# An antibody Fv against a TusA family sulfurtransferase

The target is a bacterial sulfurtransferase of the TusA family. All structures and outcomes here come from modelling, and experiments might show something different.

Target sequence: MSELPDAHVEWDAGRLGCGEVLVMLRSRMRRLAGGQVLKVTVRDLGAPEEMPAWCRMTRRRLLRADHPDYWIEQRQEP

Starting design: VH: EVQLVESGGGLIQPGGSLRLSCAASGFRVSHHPISWVRQAPGKGLEWVSVIRSNGSTYYADSVKGRFTISRDNSKNTLYLQMSSLRAEDTAVYYCARRFLVALMYWGQGTMVTVSS VL: DIQMTQSPFTLSASVGDRVTITCRASQSILDFLNWYQQKPGKAPKLLIYAASNLQSGVPSRFSGSESGTDFTLTISSLQPEDFATYYCQQSLSSPGTFGQGTKVEIK

This is the structural model for those sequences.
């Protein structure tokens, strides 16, 4: 387990399902500068499968996955 | 491997009732949104209903009050209870599982014919 | 409900043609637009998700693009196996509304 970098922004998605979370993630991640980290809490039981896939689809690094918590690094510009 | 298999279709008279089943394998029905989508002969796809991982449900206006989506987690099976059936409910009924933003996994469908 | 207006309803084309199918959303759906292919007697098959992402196993001749609320599916060089009906679907909100479909036929 690596030393945790602090998240720059934290978001508790409450009881939202993954579908709603993925819609909101796009907006929330766009607010971050490249290299900044969002910690998001997603309690939906599908999140262990969906969150890594979303990160791969959008080319963002998933720094840590410890359901219900996920640390996502904003993409540097291409 | 994710698979969805629909069953329970058949010929029914108007006003009748029918229960469709969707047996899932390769995933837990409680972990992903699963929809019913129907297609009348020669027509396009029409969304019918969804049950989400948290158990909440939504219905198209055309079936609301007549159809009930449910699931049995112990049998890993989804159901569509249809009542007060009408001729316009005649269609192939598919169950489909969402992954990310799209309906990625589809069953092969079961035919429901509502005719006198 | 978000309505999806798909055009054309029918398209006649020859093998090798470049084919373009369009879909317009009645309001902003961001990039939450998916394309499906359906052959007679078969279930729909996902081709493109989130406007422009090609599903695994789908040939690279398929592509998707967006401009505002207008979305385009393009087949760069039509092949015999591409004669089918194509549907767009918005997945931003429930109900996940489909377009009415575009049947691509042999000219």

Binder residues carry H: or L: for the heavy or light chain, and target residues have no prefix. Numbering is sequential along each chain. Each variant is compared with the parent, the best design up to that point.

## The starting interface

CDR-H3 lies against a target helix. H:Arg97 forms a salt bridge with Glu49, H:Phe99 rests on Glu49, Glu50 and Ala53, and H:Leu100 meets Ala53 and Trp54 while its backbone hydrogen-bonds to Glu50. H:His32 adds a hydrogen bond to Glu49.

On the adjoining target loop, H:His31 touches Leu45 and makes a backbone-to-backbone hydrogen bond with Gly46, while H:Ser53 hydrogen-bonds to Asp44. The light chain reaches another helix, where L:Asp31 pairs with Arg26, L:Phe32 covers Val23 and Arg26, and L:Leu92 meets Val23. The framework residue L:Tyr49 sits against Met57.

## Val23, Arg26 and the Leu45 loop

L:Phe32Val + L:Leu92Trp is a predicted loss. Both new side chains touch Val23, and H:Arg98 gains a salt bridge with Glu50, but valine no longer reaches Arg26. An aromatic ring makes a good surface for arginine to lie against, so its removal may be the cost, though the bulky tryptophan could also contribute.

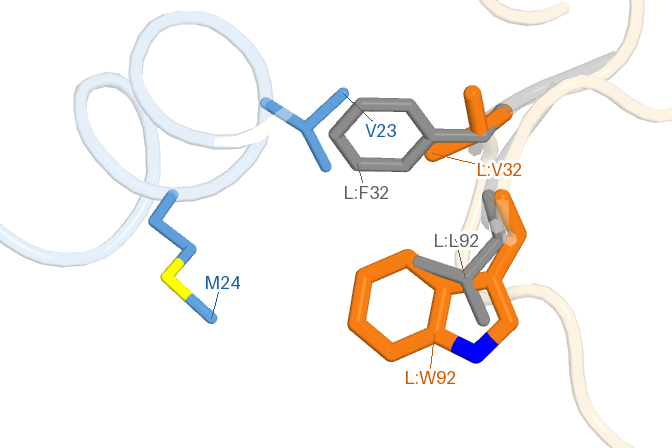
L:Phe32Val + L:Leu92Trp near Val23 and Met24, with the old binder laid onto the new pose, old side chains in gray, new ones in orange and target residues in blue. Here and below, any dashes link polar atoms that lie close in one sampled model; the description keeps to bonds found in a majority of the models.

H:His31Phe + L:Asp31Gln is predicted to be damaging. The model cannot place this variant reliably, so its contacts are unknown. Glutamine lacks the charge that paired with Arg26, and phenylalanine puts a larger, nonpolar ring by Leu45 and Gly46. Either could be responsible.

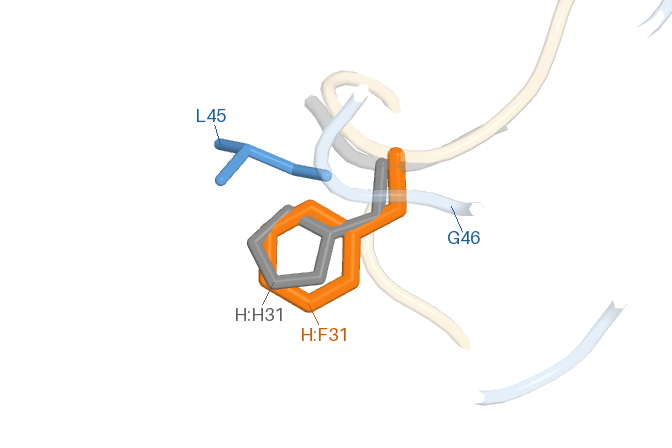
H:His31Phe with Leu45 and Gly46.

## CDR-H3 and the Glu49–Met57 helix

H:Arg98Ile brings a predicted gain and becomes the parent. Arginine and isoleucine alike only graze Glu50, but new contacts appear elsewhere: H:Val101 with Leu22, and L:Asn53 with Met57. The branched side chain may act indirectly, by settling the loop or the way the two chains sit together.

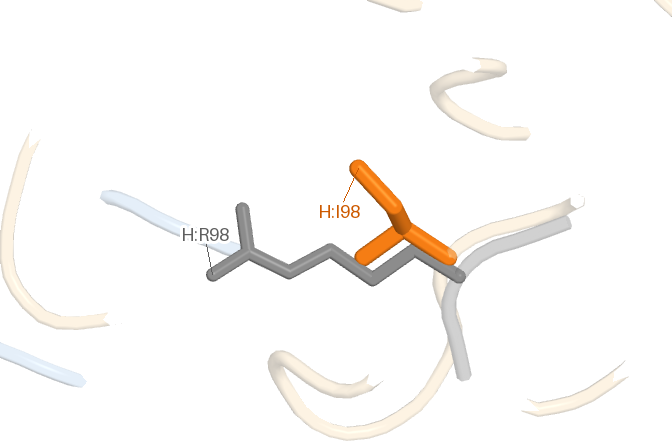
H:Arg98Ile, with no target residue near enough to draw.

A large predicted loss follows H:Leu100Phe + L:Ala50Glu, and the binding pose becomes uncertain. In the parent, the leucine fits against Ala53 and Trp54, and the alanine against Met57. A rigid ring may crowd the first site, while a carboxylate is a poor partner for methionine at the second.

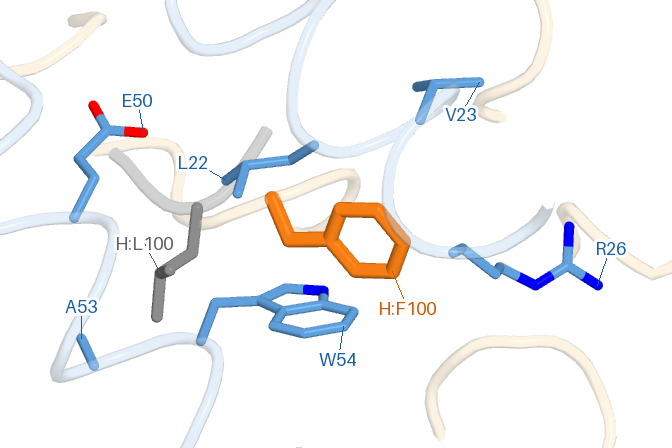
H:Leu100Phe among Leu22, Val23, Arg26, Glu50, Ala53 and Trp54.

H:Arg52His + H:Phe99Ile is predicted to be severely damaging, again without a dependable pose. The parent's H:Arg52 forms a salt bridge with Glu20, which a shorter, mostly neutral histidine is unlikely to keep. Isoleucine also gives up the broad ring that spans Glu49, Glu50 and Ala53.

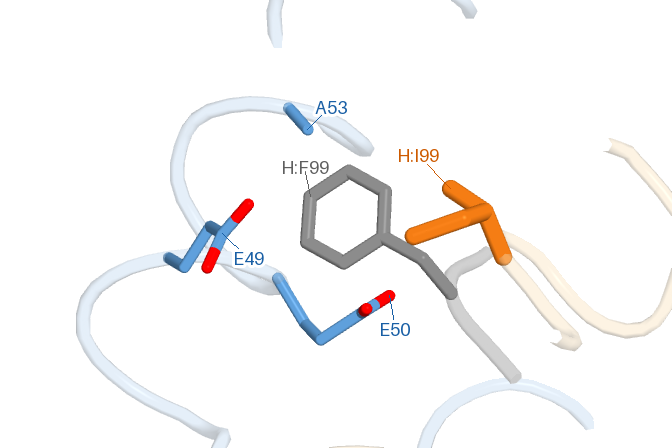
H:Phe99Ile beside Glu49, Glu50 and Ala53.

For H:Leu100Val + L:Leu30Phe, the predicted loss is also large. Valine keeps the backbone bond to Glu50 and the contacts with Ala53 and Trp54, and adds Leu22 and Met57, while H:Val101 loses Leu22. Position L:30 remains at the fringe of Arg26. These contacts do not explain so large a drop, and touching more residues need not mean fitting better.

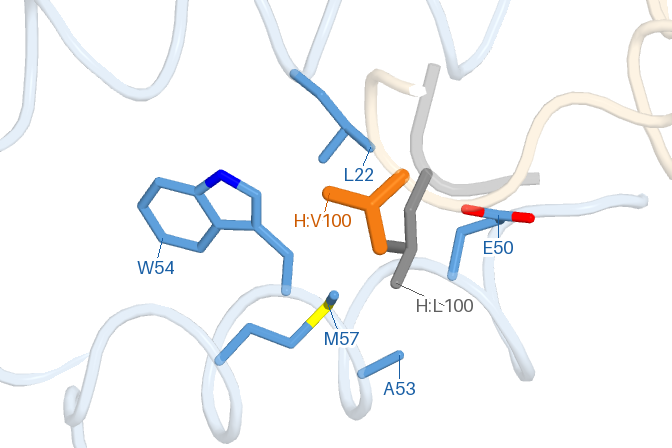
H:Leu100Val with Leu22, Glu50, Ala53, Trp54 and Met57.

## CDR-H1, CDR-H2 and the Arg26 salt bridge

H:His31Asn + L:Asp31Glu is predicted to be tolerated, leaving the parent in place. Asparagine preserves the Leu45 contact and the Gly46 bond, which uses only backbone atoms. The longer glutamate keeps the salt bridge and also lies along Arg26, as L:Leu30 now does.

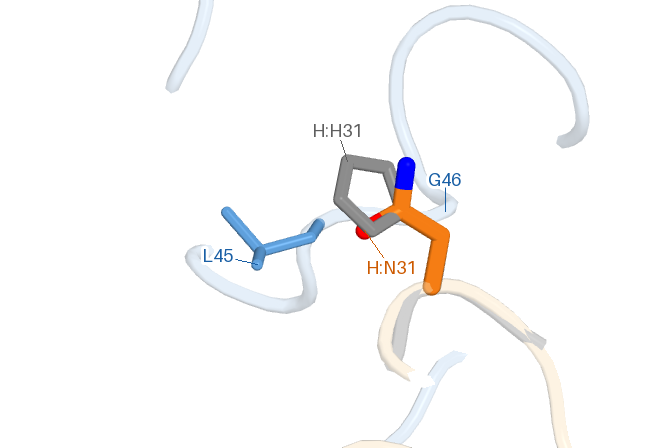
H:His31Asn next to Leu45 and Gly46.

H:His31Thr + H:Leu100Phe gives a large predicted loss, with no trustworthy placement on the target. Phenylalanine at H:100 has now accompanied a steep drop with different partner swaps, which suggests that it fits poorly by Ala53 and Trp54. Branched threonine could also disturb the backbone facing Gly46.

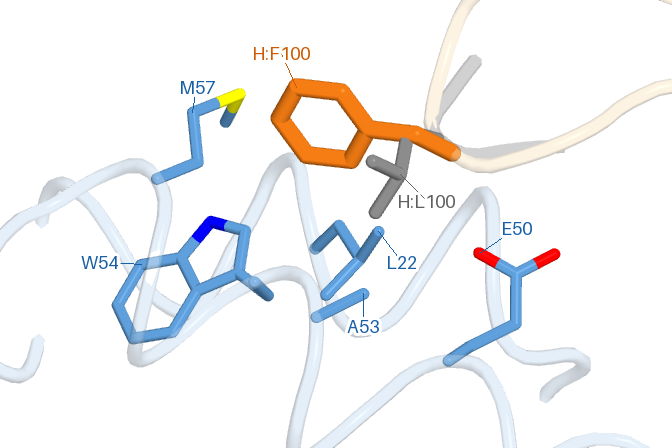
H:Leu100Phe near Leu22, Glu50, Ala53, Trp54 and Met57, with the variant laid onto the earlier design's pose.

H:Arg28Pro + L:Asp31Glu is predicted to be advantageous, and both swaps carry forward. Glutamate again adds side-chain contact to the Arg26 salt bridge. Neither residue at H:28 holds a lasting target contact, though proline might stiffen CDR-H1. Since glutamate earlier appeared in a neutral pair, the gain cannot be assigned to it alone.

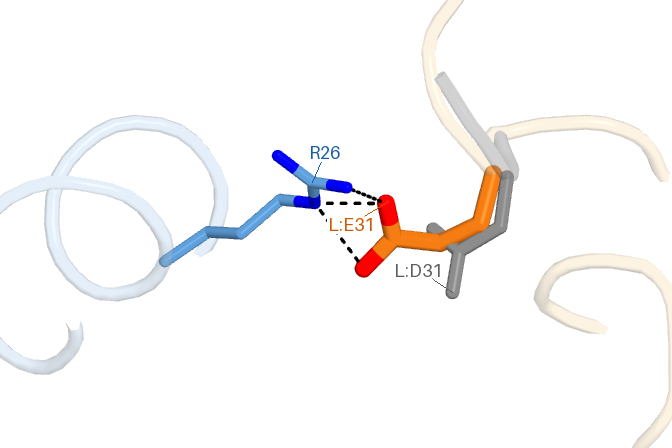
L:Asp31Glu facing Arg26.

H:Asn54Ser makes essentially no predicted difference and is not kept. Asparagine only brushes Arg15, and serine has no persistent contact, so this edge seems to contribute little.

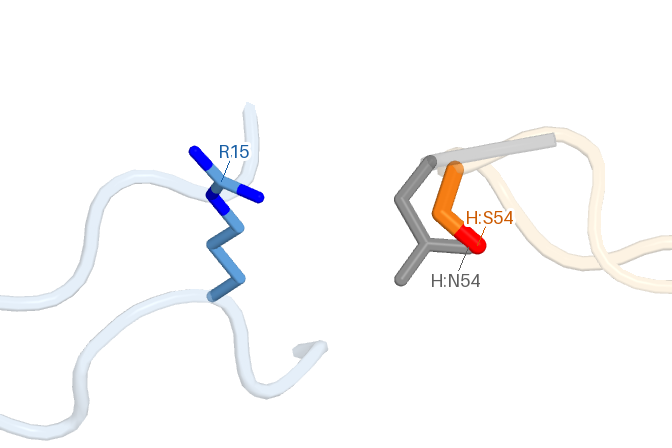
H:Asn54Ser near Arg15.

## The light-chain rim and the acidic patches

L:Leu30Tyr + L:Asn53His yields a predicted gain and is the new parent. The partners stay the same, Arg26 for L:30 and Met57 for L:53. Aromatic rings can interact favorably with both arginine's charged group and methionine's sulfur, so either swap may improve an existing contact.

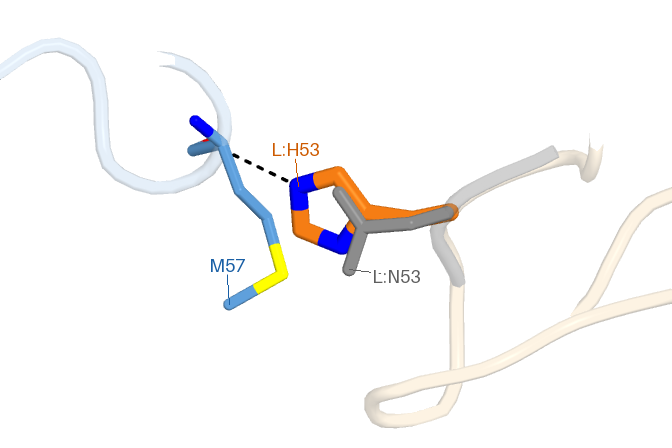
L:Asn53His beside Met57.

With H:His32Phe + H:Met104Phe comes a predicted loss. The new ring at H:32 touches Gly46, Glu49 and Glu50 but cannot replace histidine's hydrogen bond to Glu49, and the H:Arg97 salt bridge to that residue disappears too. Leaving the carboxylate without these partners is a plausible cause. H:104 stays off the target, although an effect within the antibody is possible.

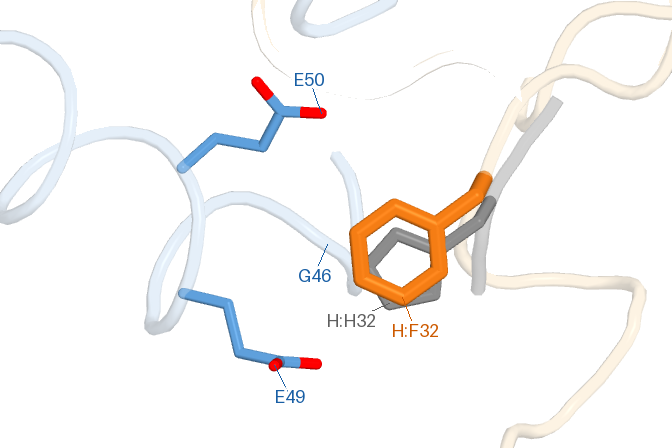
H:His32Phe with Gly46, Glu49 and Glu50.

H:Arg52Ile + H:Ser53Gln is predicted to be strongly damaging, and its pose is unresolved. Isoleucine cannot form the salt bridge with Glu20, and glutamine may be too long to reproduce serine's hydrogen bond to Asp44. Both replacements of H:Arg52 accompany large predicted losses, though neither is tested alone.

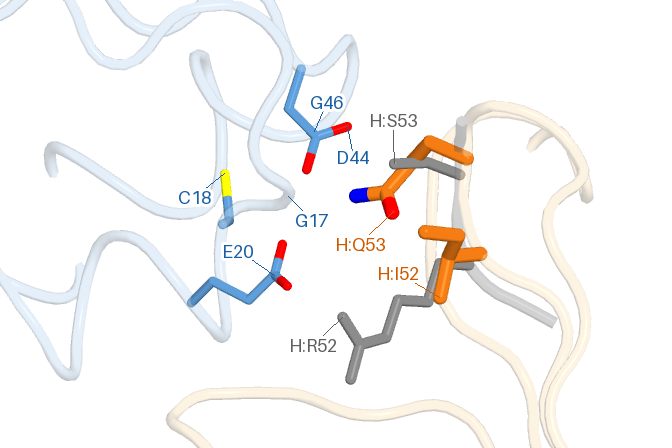
H:Arg52Ile + H:Ser53Gln near Gly17, Cys18, Glu20, Asp44 and Gly46, with the variant laid onto the earlier design's pose.

L:Ser93Thr is predicted to be tolerated but is not adopted. Neither small hydroxyl side chain engages the target consistently, which fits the neutral result.

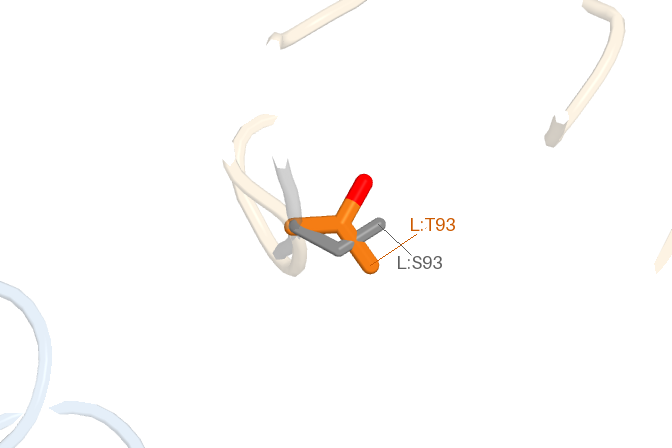
L:Ser93Thr, with no target residue within drawing range.

L:Tyr30Glu + L:Tyr49Met results in a predicted loss. Despite its complementary charge, glutamate hardly reaches Arg26, where tyrosine lay against it. Methionine keeps the Met57 contact, but L:Ala50 loses its own. The heavy chain adjusts too: H:His32 gains a hydrogen bond to Glu50, H:Leu100 gains side-chain contact with Leu22 and Glu50, and H:Val101 leaves Leu22. The additions apparently do not make up for removing the rings.

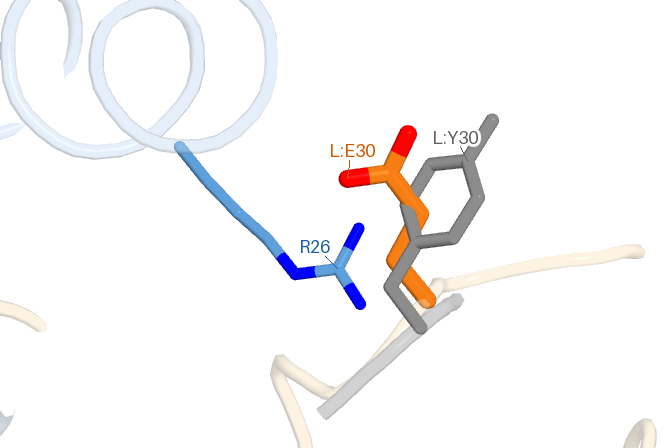
L:Tyr30Glu next to Arg26.

## CDR-H3 beside Gly19 and Leu22

H:Val101Leu + L:Ser91Gly is predicted to be advantageous and becomes the parent. The contact at H:101 shifts from Leu22 to Gly19, whose lack of a side chain leaves helix surface open to the longer leucine. L:91 has no stable target contact before or after. Glycine there might make room for CDR-H3, but the two contributions cannot be separated.

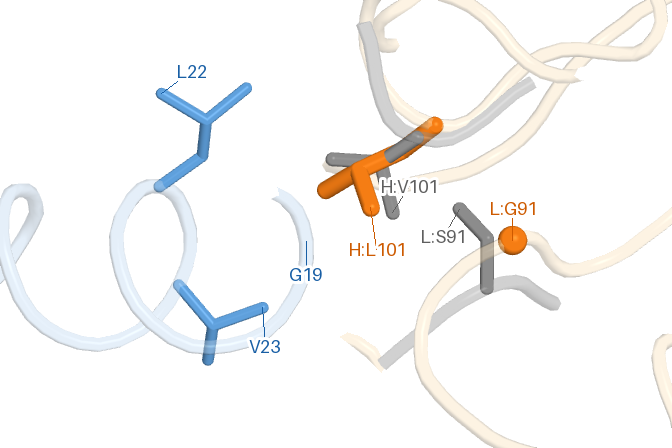
H:Val101Leu + L:Ser91Gly near Gly19, Leu22 and Val23.

On its own, H:Leu101Thr is a predicted loss. Threonine, shaped much like valine, returns to Leu22 and gives up Gly19, while H:Arg52 regains a salt bridge with Glu20 that this parent lacks. The result suggests that leucine's reach and nonpolar surface matter here.

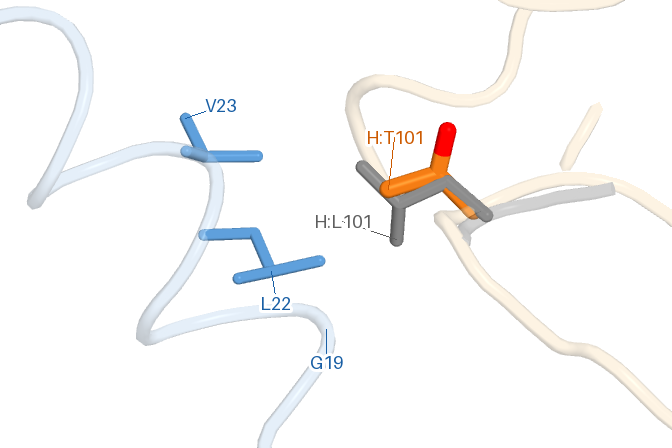
H:Leu101Thr with Gly19, Leu22 and Val23.

## The complete interface

The best design overall carries H:Arg28Pro + H:Arg98Ile + H:Val101Leu + L:Leu30Tyr + L:Asp31Glu + L:Asn53His + L:Ser91Gly. It shows a large predicted gain over the start, and its interface is modelled with confidence.

Final design: VH: EVQLVESGGGLIQPGGSLRLSCAASGFPVSHHPISWVRQAPGKGLEWVSVIRSNGSTYYADSVKGRFTISRDNSKNTLYLQMSSLRAEDTAVYYCARIFLLALMYWGQGTMVTVSS VL: DIQMTQSPFTLSASVGDRVTITCRASQSIYEFLNWYQQKPGKAPKLLIYAASHLQSGVPSRFSGSESGTDFTLTISSLQPEDFATYYCQQGLSSPGTFGQGTKVEIK

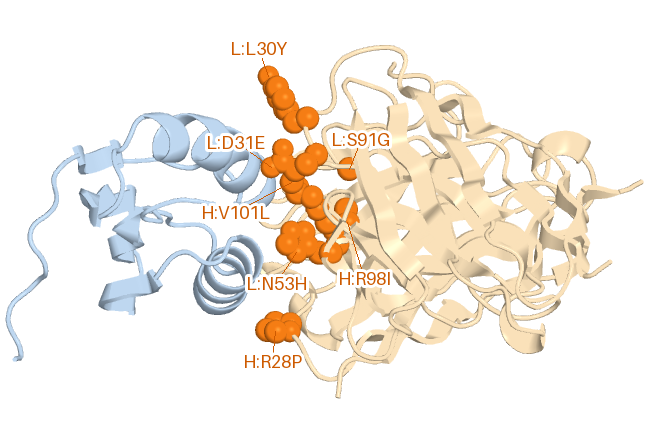
The final complex, with the target in pale blue, the binder in pale orange and side chains that differ from the start as orange spheres.

## What the target wants

The predictions favor a hydrophobic CDR-H3 with polar support. H:Phe99 and H:Leu100 cover the helix around Ala53, H:Leu101 reaches Gly19, and isoleucine is preferred over arginine at H:98. Glu49 appears to need a hydrogen-bond donor at H:32 and a positive charge at H:97. The Asp44–Gly46 loop is served by a small hydroxyl at H:53 and histidine, or probably asparagine, at H:31. H:Arg52 looks worth keeping, although its salt bridge is absent from the final model.

On the light chain, the favored arrangement surrounds Arg26 with an acid at L:31 and aromatic rings at L:30 and L:32. L:Leu92 meets Val23, and Met57 rests among L:Tyr49, a small L:Ala50 and L:His53.

The predictions argue against threonine at H:101. With less certainty, because the swaps come in pairs, they also disfavor phenylalanine or valine at H:100, glutamate at L:50, removing the rings around Arg26, and taking polar partners away from the target's acidic residues.